Researcher: What surface of the target does the binder cover?

Modeller: The nanobody covers a patch of a hydrogenase maturation protease from unclassified Hydrogenophilales, comprising a strand, neighbouring helices and loops, and the N-terminus. All structures and binding effects here are computed, not measured, and may be mistaken.

Researcher: The target sequence is: MNATTLVVGLGNPILGDDGVGWRVAELVRANLDDPDVEVLCLSLGGLSLMEYLAGYRRAIIVDAMTTGATPGNLYSMSAREMDELCAQHTASVHDLSLSSALAFGRGVGLDLPEEIWVVGVEAQPEFDFGETLSEPVSQAVSAAASAVEAWLCRVNPPPPMP

The starting nanobody is: QVQLVESGGGLVQAGASLRLSCAASGSISKYDIIRYGWYRQAPGKQRELVAAIRSGNGYTNYADSVKGRFTISRDRAKNMVYLQMNSLKPEDTAVYYCNFELQGRGYVLDSWGQGTQVTVSS

Predicted structure:
């Protein structure tokens, strides 16, 4: 049985709030009992991330953001909308915009998902060394996980009841 | 600790088929398997990717030299990966290694087998 949906937590779990993507993804994994969904936690981005997305029909990415807004704020939008937001605020903590990496990956023949969604968590502007999330970001983890889970349900037809 | 053991290698004539298997044992249940791979190394050459398969969605990647002849498959429940090698050529002669990419808690690691010899005579 092949999963068609990927949940990816991005970030670095030893750089404070930059670890929030992993924390949210781990919570989603703990709550999830759906063989159609795979959950990964990765400390990479850009073109390297595209190899991990290949072969999935849809993906949702969870990552820290630094737009200057209040830490703990949540964003939930398409990858294209997220890139537009980040371009206005230089908020990306990764080397290459998500839309640019997707375009390049498709250009070299990777079978990338047609639908990519992003859940962002506003982080404190400077990442501290450590595994501890700041209080407002820590408090946002459950809400971010709920947003991921809602997206998983909203765009998938419900399976027949087991 | 995870241990990988390859099997199914041997000496065959050109045009023949072989099926390689790789089984994981030890602490494999501590990990989620991200990707299974087969690599090969001929004498005097660098180790090269032959085929890979993504655990979650079955997405495959093949070296150009083996496309259409080799097929990678996996059994997630048994923690096994296979390589069906058809239409073997002398150029396929190498030691074949299996590789599992594993997601641990807070890290990703590669586990490797010790290799199995495949020799294809003309």
């Amino acid at each position: 049985m092949n999963a068609t949906t990927l949940v990816v937590g991005l970030g670095n779990p030893i750089l404070g709030d930059d670890g929030v993507g992993w924390r949210v993804a781990e919570l989603v994994r703990a709550n999830l009992d759906d063989p159609d969904v795979e959950v990964l936690c990765l400390s990479l981005g850009g073109l390297s991330l595209m190899e991990y997305l290949a072969g999935y029909r849809r993906a949702i990415i969870v990552d820290a953001m630094t737009t200057g807004a209040t830490p703990g704020n949540l964003y939930s939008m398409s990858a294209r909308e997220m890139d537009e937001l980040c371009a206005q605020h230089t908020a990306s903590v990764h080397d290459l915009s998500l839309s640019s990496a997707l375009a390049f990956g498709r250009g070299v023949g990777l079978d990338l998902p047609e639908e990519i969604w992003v859940v962002g968590v506003e982080a404190q502007p400077e990442f501290d060394f450590g595994e501890t999330l700041s209080e407002p970001v820590s408090q946002a983890v459950s809400a971010a996980a709920s947003a991921v889970e809602a997206w998983l349900c909203r765009v998938n037809p419900p399976p027949p009841m087991p | 600790q995870v241990q990988l053991v390859e099997s199914g290698g041997g000496l065959v004539q050109a045009g023949a088929s072989l099926r390689l298997s790789c089984a994981a044992s030890g602490s494999i249940s501590k990990y989620d398997i991200i990707r299974y791979g087969w690599y090969r190394q001929a004498p005097g050459k660098q180790r090269e990717l032959v085929a890979a398969i993504r655990s979650g969605n079955g997405y495959t990647n093949y070296a150009d030299s083996v496309k259409g002849r080799f097929t990678i498959s996996r059994d997630r429940a048994k923690n096994m990966v296979y390589l069906q090698m058809n239409s073997l050529k002398p150029e396929d002669t190498a030691v074949y290694y299996c590789n599992f990419e594993l997601q641990g808690r807070g890290y990703v690691l590669d586990s490797w087998g010790q290799g199995t010899q495949v020799t294809v005579s003309s």

What happens with Gln103 to Phe, in the binder's CDR3?

Modeller: Gln103 hydrogen-bonds to the backbone of target Cys41. Predicted binding is reduced, and the candidate has no reliable placement. Phenylalanine cannot make that bond, which may explain the loss.

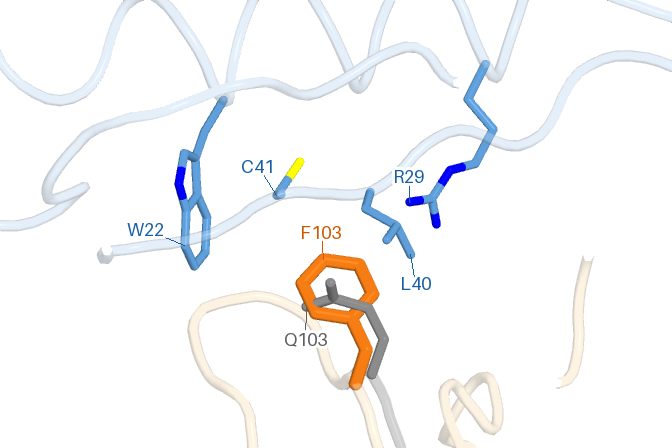
Gln103 to Phe is shown with the old side chain gray, the new one orange, and target Trp22, Arg29, Leu40 and Cys41 blue. Throughout, dashed lines are the polar contacts of just the one model drawn; the text follows the consensus of the predictions, so the two can differ.

Researcher: And Asn57 to Arg, in CDR2?

Modeller: Asn57 hydrogen-bonds through its backbone to target Asn2, bonds to the backbones of target Ala54 and Gly55, and rests against Gly55 and Tyr56. This candidate scores below the start, with its position uncertain. Arginine is probably too long for that loop.

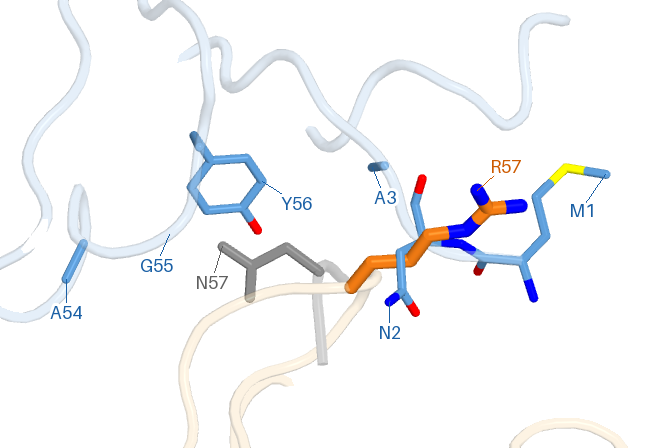
Asn57 to Arg is overlaid on the starting pose, near target Asn2, Ala54, Gly55 and Tyr56.

Researcher: What about Gly106 to Arg, in CDR3?

Modeller: Gly106 only grazes target Trp22. Predicted binding is greatly improved, making this the incumbent, the design that later substitutions build on. Arg106 lies against target Glu131 and forms a salt bridge with it, while binder Glu101 gains packing against target Tyr52. Reaching an unused negative charge is the likely benefit.

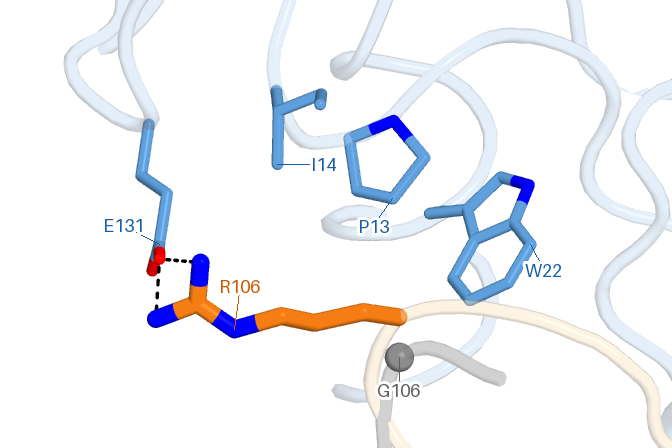
Gly106 to Arg appears with target Pro13, Ile14, Trp22 and Glu131.

Researcher: How does Arg54 to Ile fare, in CDR2?

Modeller: Arg54 bonds to the backbone of target Glu51 and leans on target Tyr52. The candidate scores far below the incumbent. Isoleucine merely brushes target Glu51 and Tyr56, although binder Arg35 gains a salt bridge to Glu51. Losing the Tyr52 packing may be the cost.

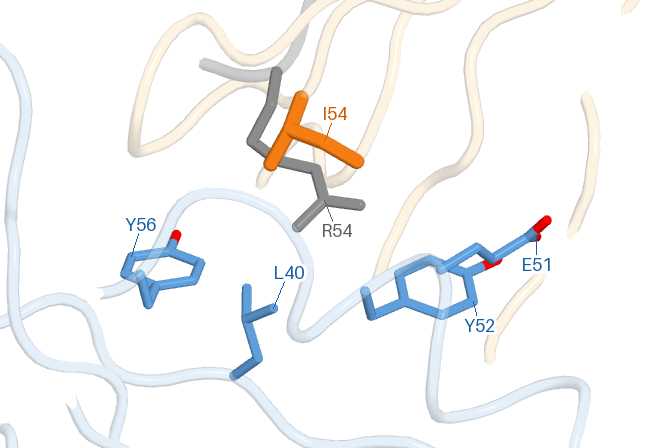
Arg54 to Ile appears with target Leu40, Glu51, Tyr52 and Tyr56.

Researcher: And Arg35 to Val, in CDR1?

Modeller: Arg35 has no persistent target contact in the incumbent. Predicted binding is sharply reduced. Valine grazes target Tyr52, and binder Val108 settles against target Trp22. These contacts do not explain the drop.

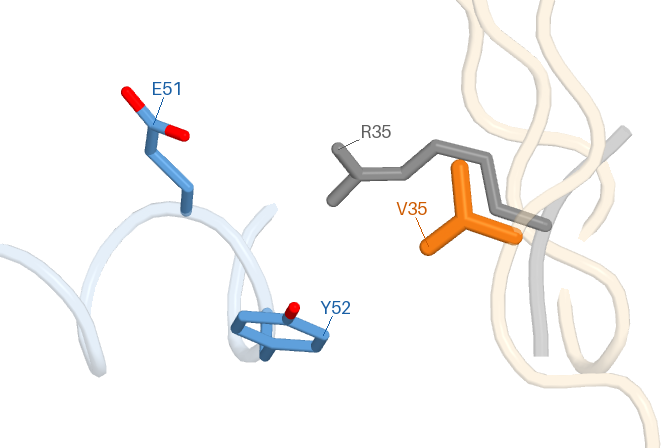
Arg35 to Val is drawn beside target Glu51 and Tyr52.

Researcher: What does Asn57 to Gly do?

Modeller: Asn57 holds target Asn2 and the loop from Ala54 to Tyr56. The candidate falls far below the incumbent and cannot be placed with confidence. Removing the side chain presumably sacrifices its hydrogen bonds and loosens CDR2.

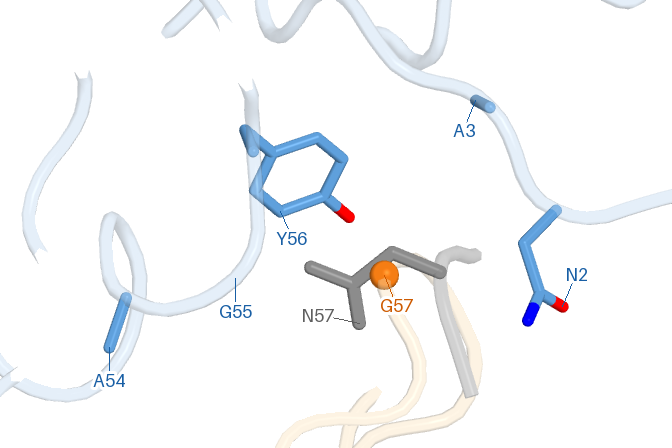
Asn57 to Gly appears with target Asn2, Ala54, Gly55 and Tyr56.

Researcher: Suppose Arg35 to Phe comes with Tyr107 to Trp, in CDR3?

Modeller: Arg35 lacks a steady partner, and Tyr107 only skims target Trp22. Together the substitutions reduce predicted binding. Phe35 packs against target Tyr52, Trp107 makes no lasting contact, and binder Arg54 gains contacts with target Glu38 and Tyr56. However, the salt bridges from binder Asp32 to target Arg29 and binder Arg106 to target Glu131 disappear. Those losses may outweigh the gains, but neither substitution can be blamed alone.

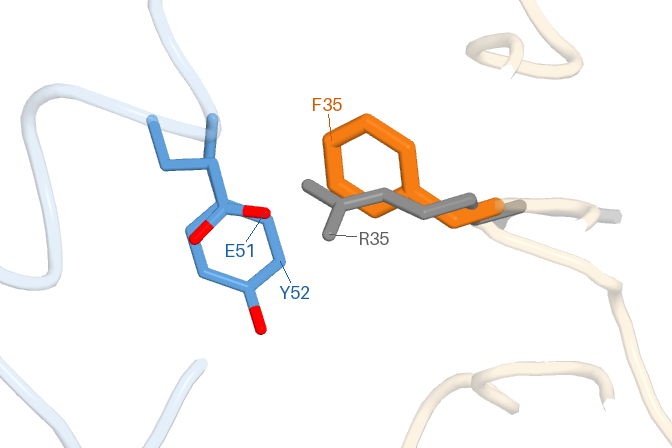
Arg35 to Phe is drawn beside target Glu51 and Tyr52.

Researcher: What about Asn57 to His with Glu101 to Met, in CDR3?

Modeller: Asn57 grips the target loop around Gly55, while Glu101 hydrogen-bonds to target Tyr52 and packs against it. This pair scores far below the incumbent, and no dependable pose emerges. Disturbing either set of hydrogen bonds could be responsible.

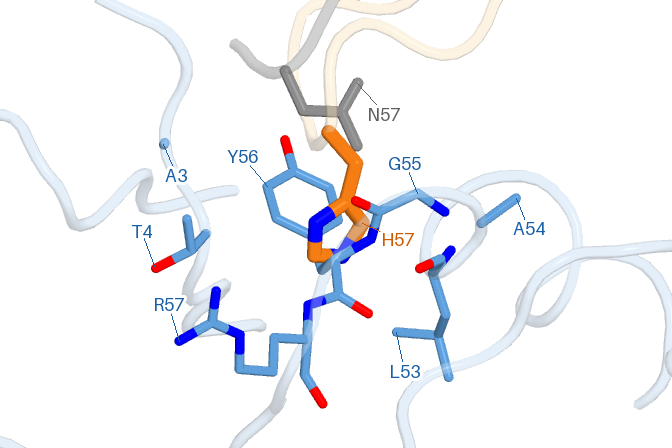
Asn57 to His is overlaid on the incumbent's pose, near target Ala54, Gly55 and Tyr56.

Researcher: And Ile34 to Val in CDR1, with Gly56 to Tyr in CDR2?

Modeller: Ile34 sits against target Leu40 and Tyr52, and Gly56 makes a backbone-to-backbone hydrogen bond with target Ala3. Predicted binding is greatly reduced, leaving the arrangement uncertain. Valine may fill the hydrophobic contact less well, or tyrosine may crowd the backbones apart.

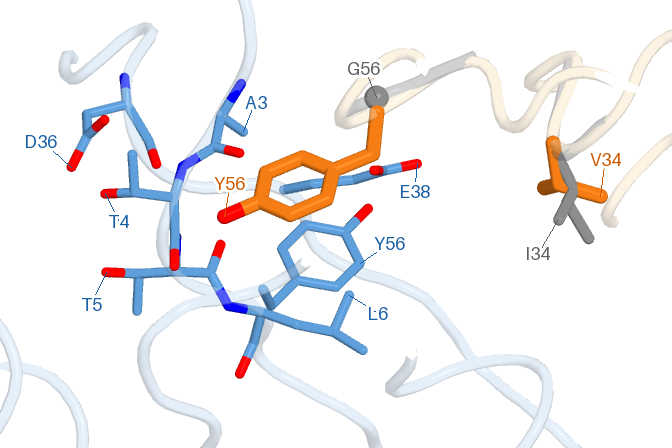
Gly56 to Tyr and Ile34 to Val are overlaid on the incumbent's pose, with target Ala3, Glu38 and Tyr56.

Researcher: What follows from Asp32 to Gln, in CDR1?

Modeller: Asp32 forms a salt bridge with target Arg29. The candidate scores above the incumbent and replaces it, keeping Arg106. Gln32 hydrogen-bonds to target Glu38 and the backbone of Val39, though binder Arg106 loses its packing against target Glu131. A longer, neutral amide probably suits this strand better than a negative charge near Glu38.

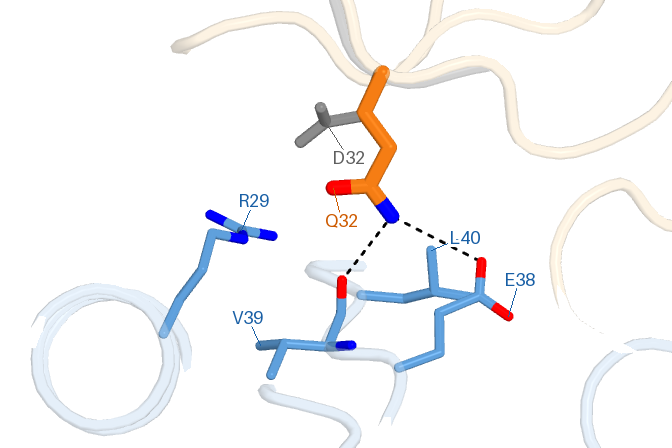
Asp32 to Gln appears with target Arg29, Glu38, Val39 and Leu40.

Researcher: How about Asn57 to Thr?

Modeller: Asn57 still bonds to target Asn2 and the backbones of Ala54 and Gly55. Predicted binding is strongly reduced. Threonine keeps the Asn2 bond and the packing against target Gly55 and Tyr56, but loses the bonds to that loop's backbone. Among other shifts, binder Tyr59 loses a bond to the backbone of target Asp111. This suggests that packing cannot replace the asparagine amide.

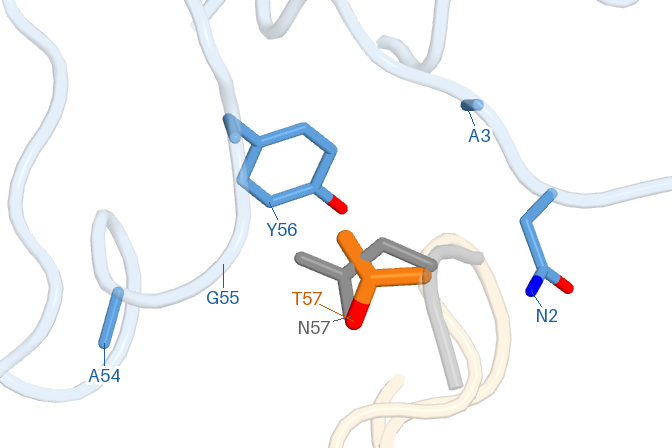
Asn57 to Thr appears with target Asn2, Ala54, Gly55 and Tyr56.

Researcher: And Gly56 to Leu with Asn57 to Phe?

Modeller: Gly56 pairs with the backbone of target Ala3, and Asn57 engages target Asn2 and the loop around Gly55. The candidate lands far below the incumbent, without a trustworthy pose. Bulky nonpolar side chains plausibly obstruct this close approach, though their separate effects are unknown.

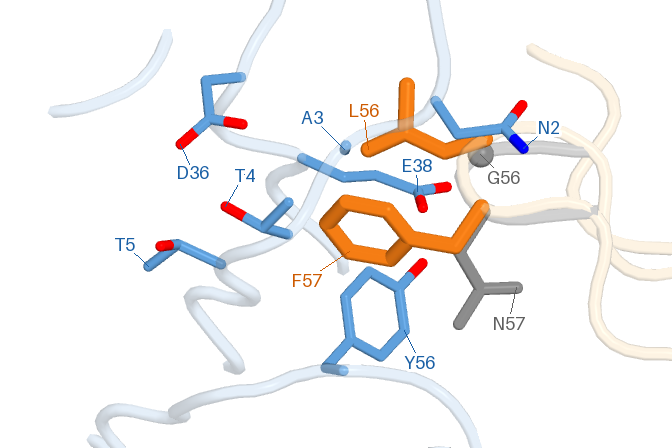
Gly56 to Leu and Asn57 to Phe are overlaid on the incumbent's pose, with target Asn2, Ala3, Glu38 and Tyr56.

Researcher: What about Arg54 to Leu with Arg105 to His, in CDR3?

Modeller: In the incumbent, Arg54 rests on target Tyr52 and bonds to its backbone, while Arg105 forms a salt bridge with target Glu131. Predicted binding is improved, and both substitutions are carried forward. Leu54 keeps the Tyr52 packing, and His105 only brushes target Trp22, Glu26 and Glu131.

Elsewhere, binder Arg35 and Arg76 gain salt bridges to target Glu51 and Glu38 respectively, and binder Gln103 bonds to target Arg29. Binder Asn57 and Arg76 lose their bonds to the backbones of target Gly55 and Met1. Leucine may fit against Tyr52 where the beta-branched isoleucine does not, but neither substitution can be credited alone.

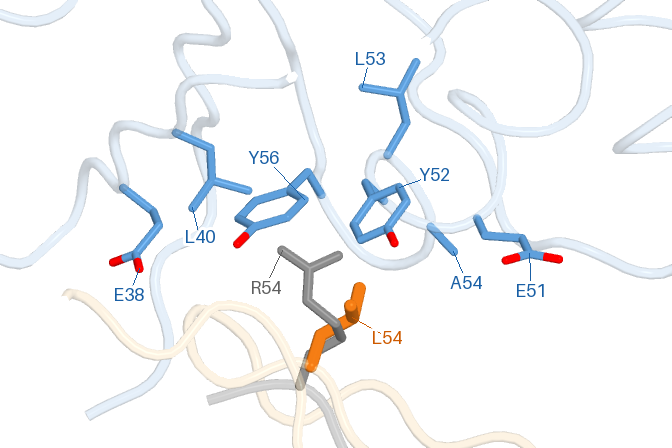
Arg54 to Leu appears with target Leu40, Glu51, Tyr52 and Tyr56.

Researcher: How does Asn57 to Met fare with Glu101 to Phe?

Modeller: Asn57 now bonds to target Asn2 and Ala54 and lies against Gly55 and Tyr56, while Glu101 bonds to and touches target Tyr52. The pair scores far below the incumbent, and its placement is unresolved. Neither new side chain can reproduce the old hydrogen bonding, so either may contribute.

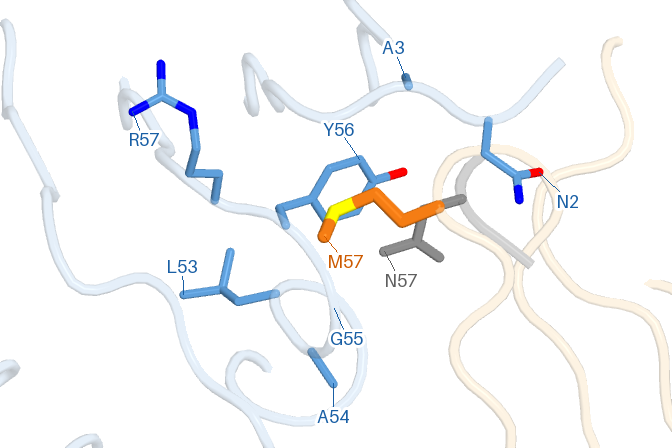
Asn57 to Met is overlaid on the incumbent's pose, near target Asn2, Ala54, Gly55 and Tyr56.

Researcher: And Gly104 to Ile, in CDR3?

Modeller: Gly104 makes only glancing contact with target Trp22. Predicted binding is greatly reduced. Isoleucine finds no steady partner, and binder Gln103 loses its bond to target Arg29. Binder Arg106 loses a salt bridge to target Glu26, though it also escapes the like charge of target Arg23. Glycine probably permits a loop shape that positions these neighbours.

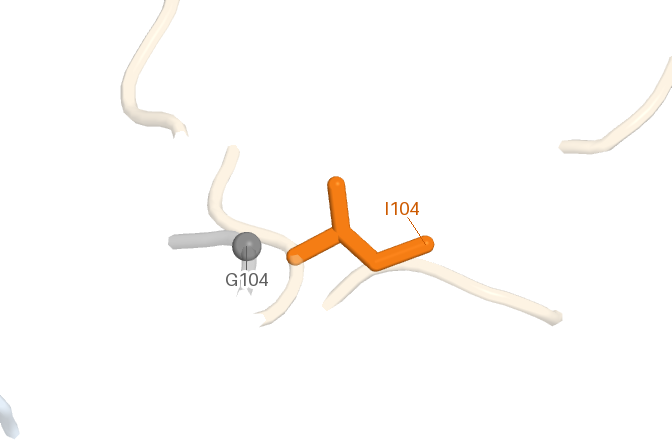
Gly104 to Ile is shown with no target residue near enough to draw.

Researcher: Which design stands highest overall?

Modeller: The one carrying Asp32 to Gln, Arg54 to Leu, Arg105 to His and Gly106 to Arg. It scores far above the start, with a confidently predicted interface.

Its sequence is: QVQLVESGGGLVQAGASLRLSCAASGSISKYQIIRYGWYRQAPGKQRELVAAILSGNGYTNYADSVKGRFTISRDRAKNMVYLQMNSLKPEDTAVYYCNFELQGHRYVLDSWGQGTQVTVSS

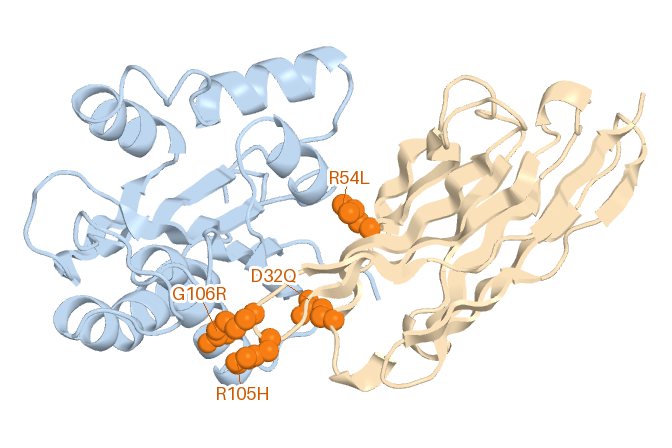
The whole complex shows the target pale blue, the binder pale orange, and side chains differing from the start as orange spheres.

Researcher: What does this target want from a binder?

Modeller: The predictions favor nonpolar packing around target Tyr52, surrounded by well-matched polar contacts. Binder Ile34 and Leu54 supply the packing, and Glu101 adds a hydrogen bond. Amides at binder Gln32, Asn57 and Gln103 bond to the target's backbone, with Asn57 preferred over every replacement tried. Positive side chains meet the acidic sites: binder Arg106 reaches target Glu26 and Glu131, while binder Arg35 and Arg76 pair with target Glu51 and Glu38.

The predictions also favor keeping binder Gly104 and, on evidence from paired substitutions only, Gly56. They disfavor bulk at those glycines, beta branching at binder position 54, and trading binder Arg35, Asn57 or Gln103 for nonpolar side chains.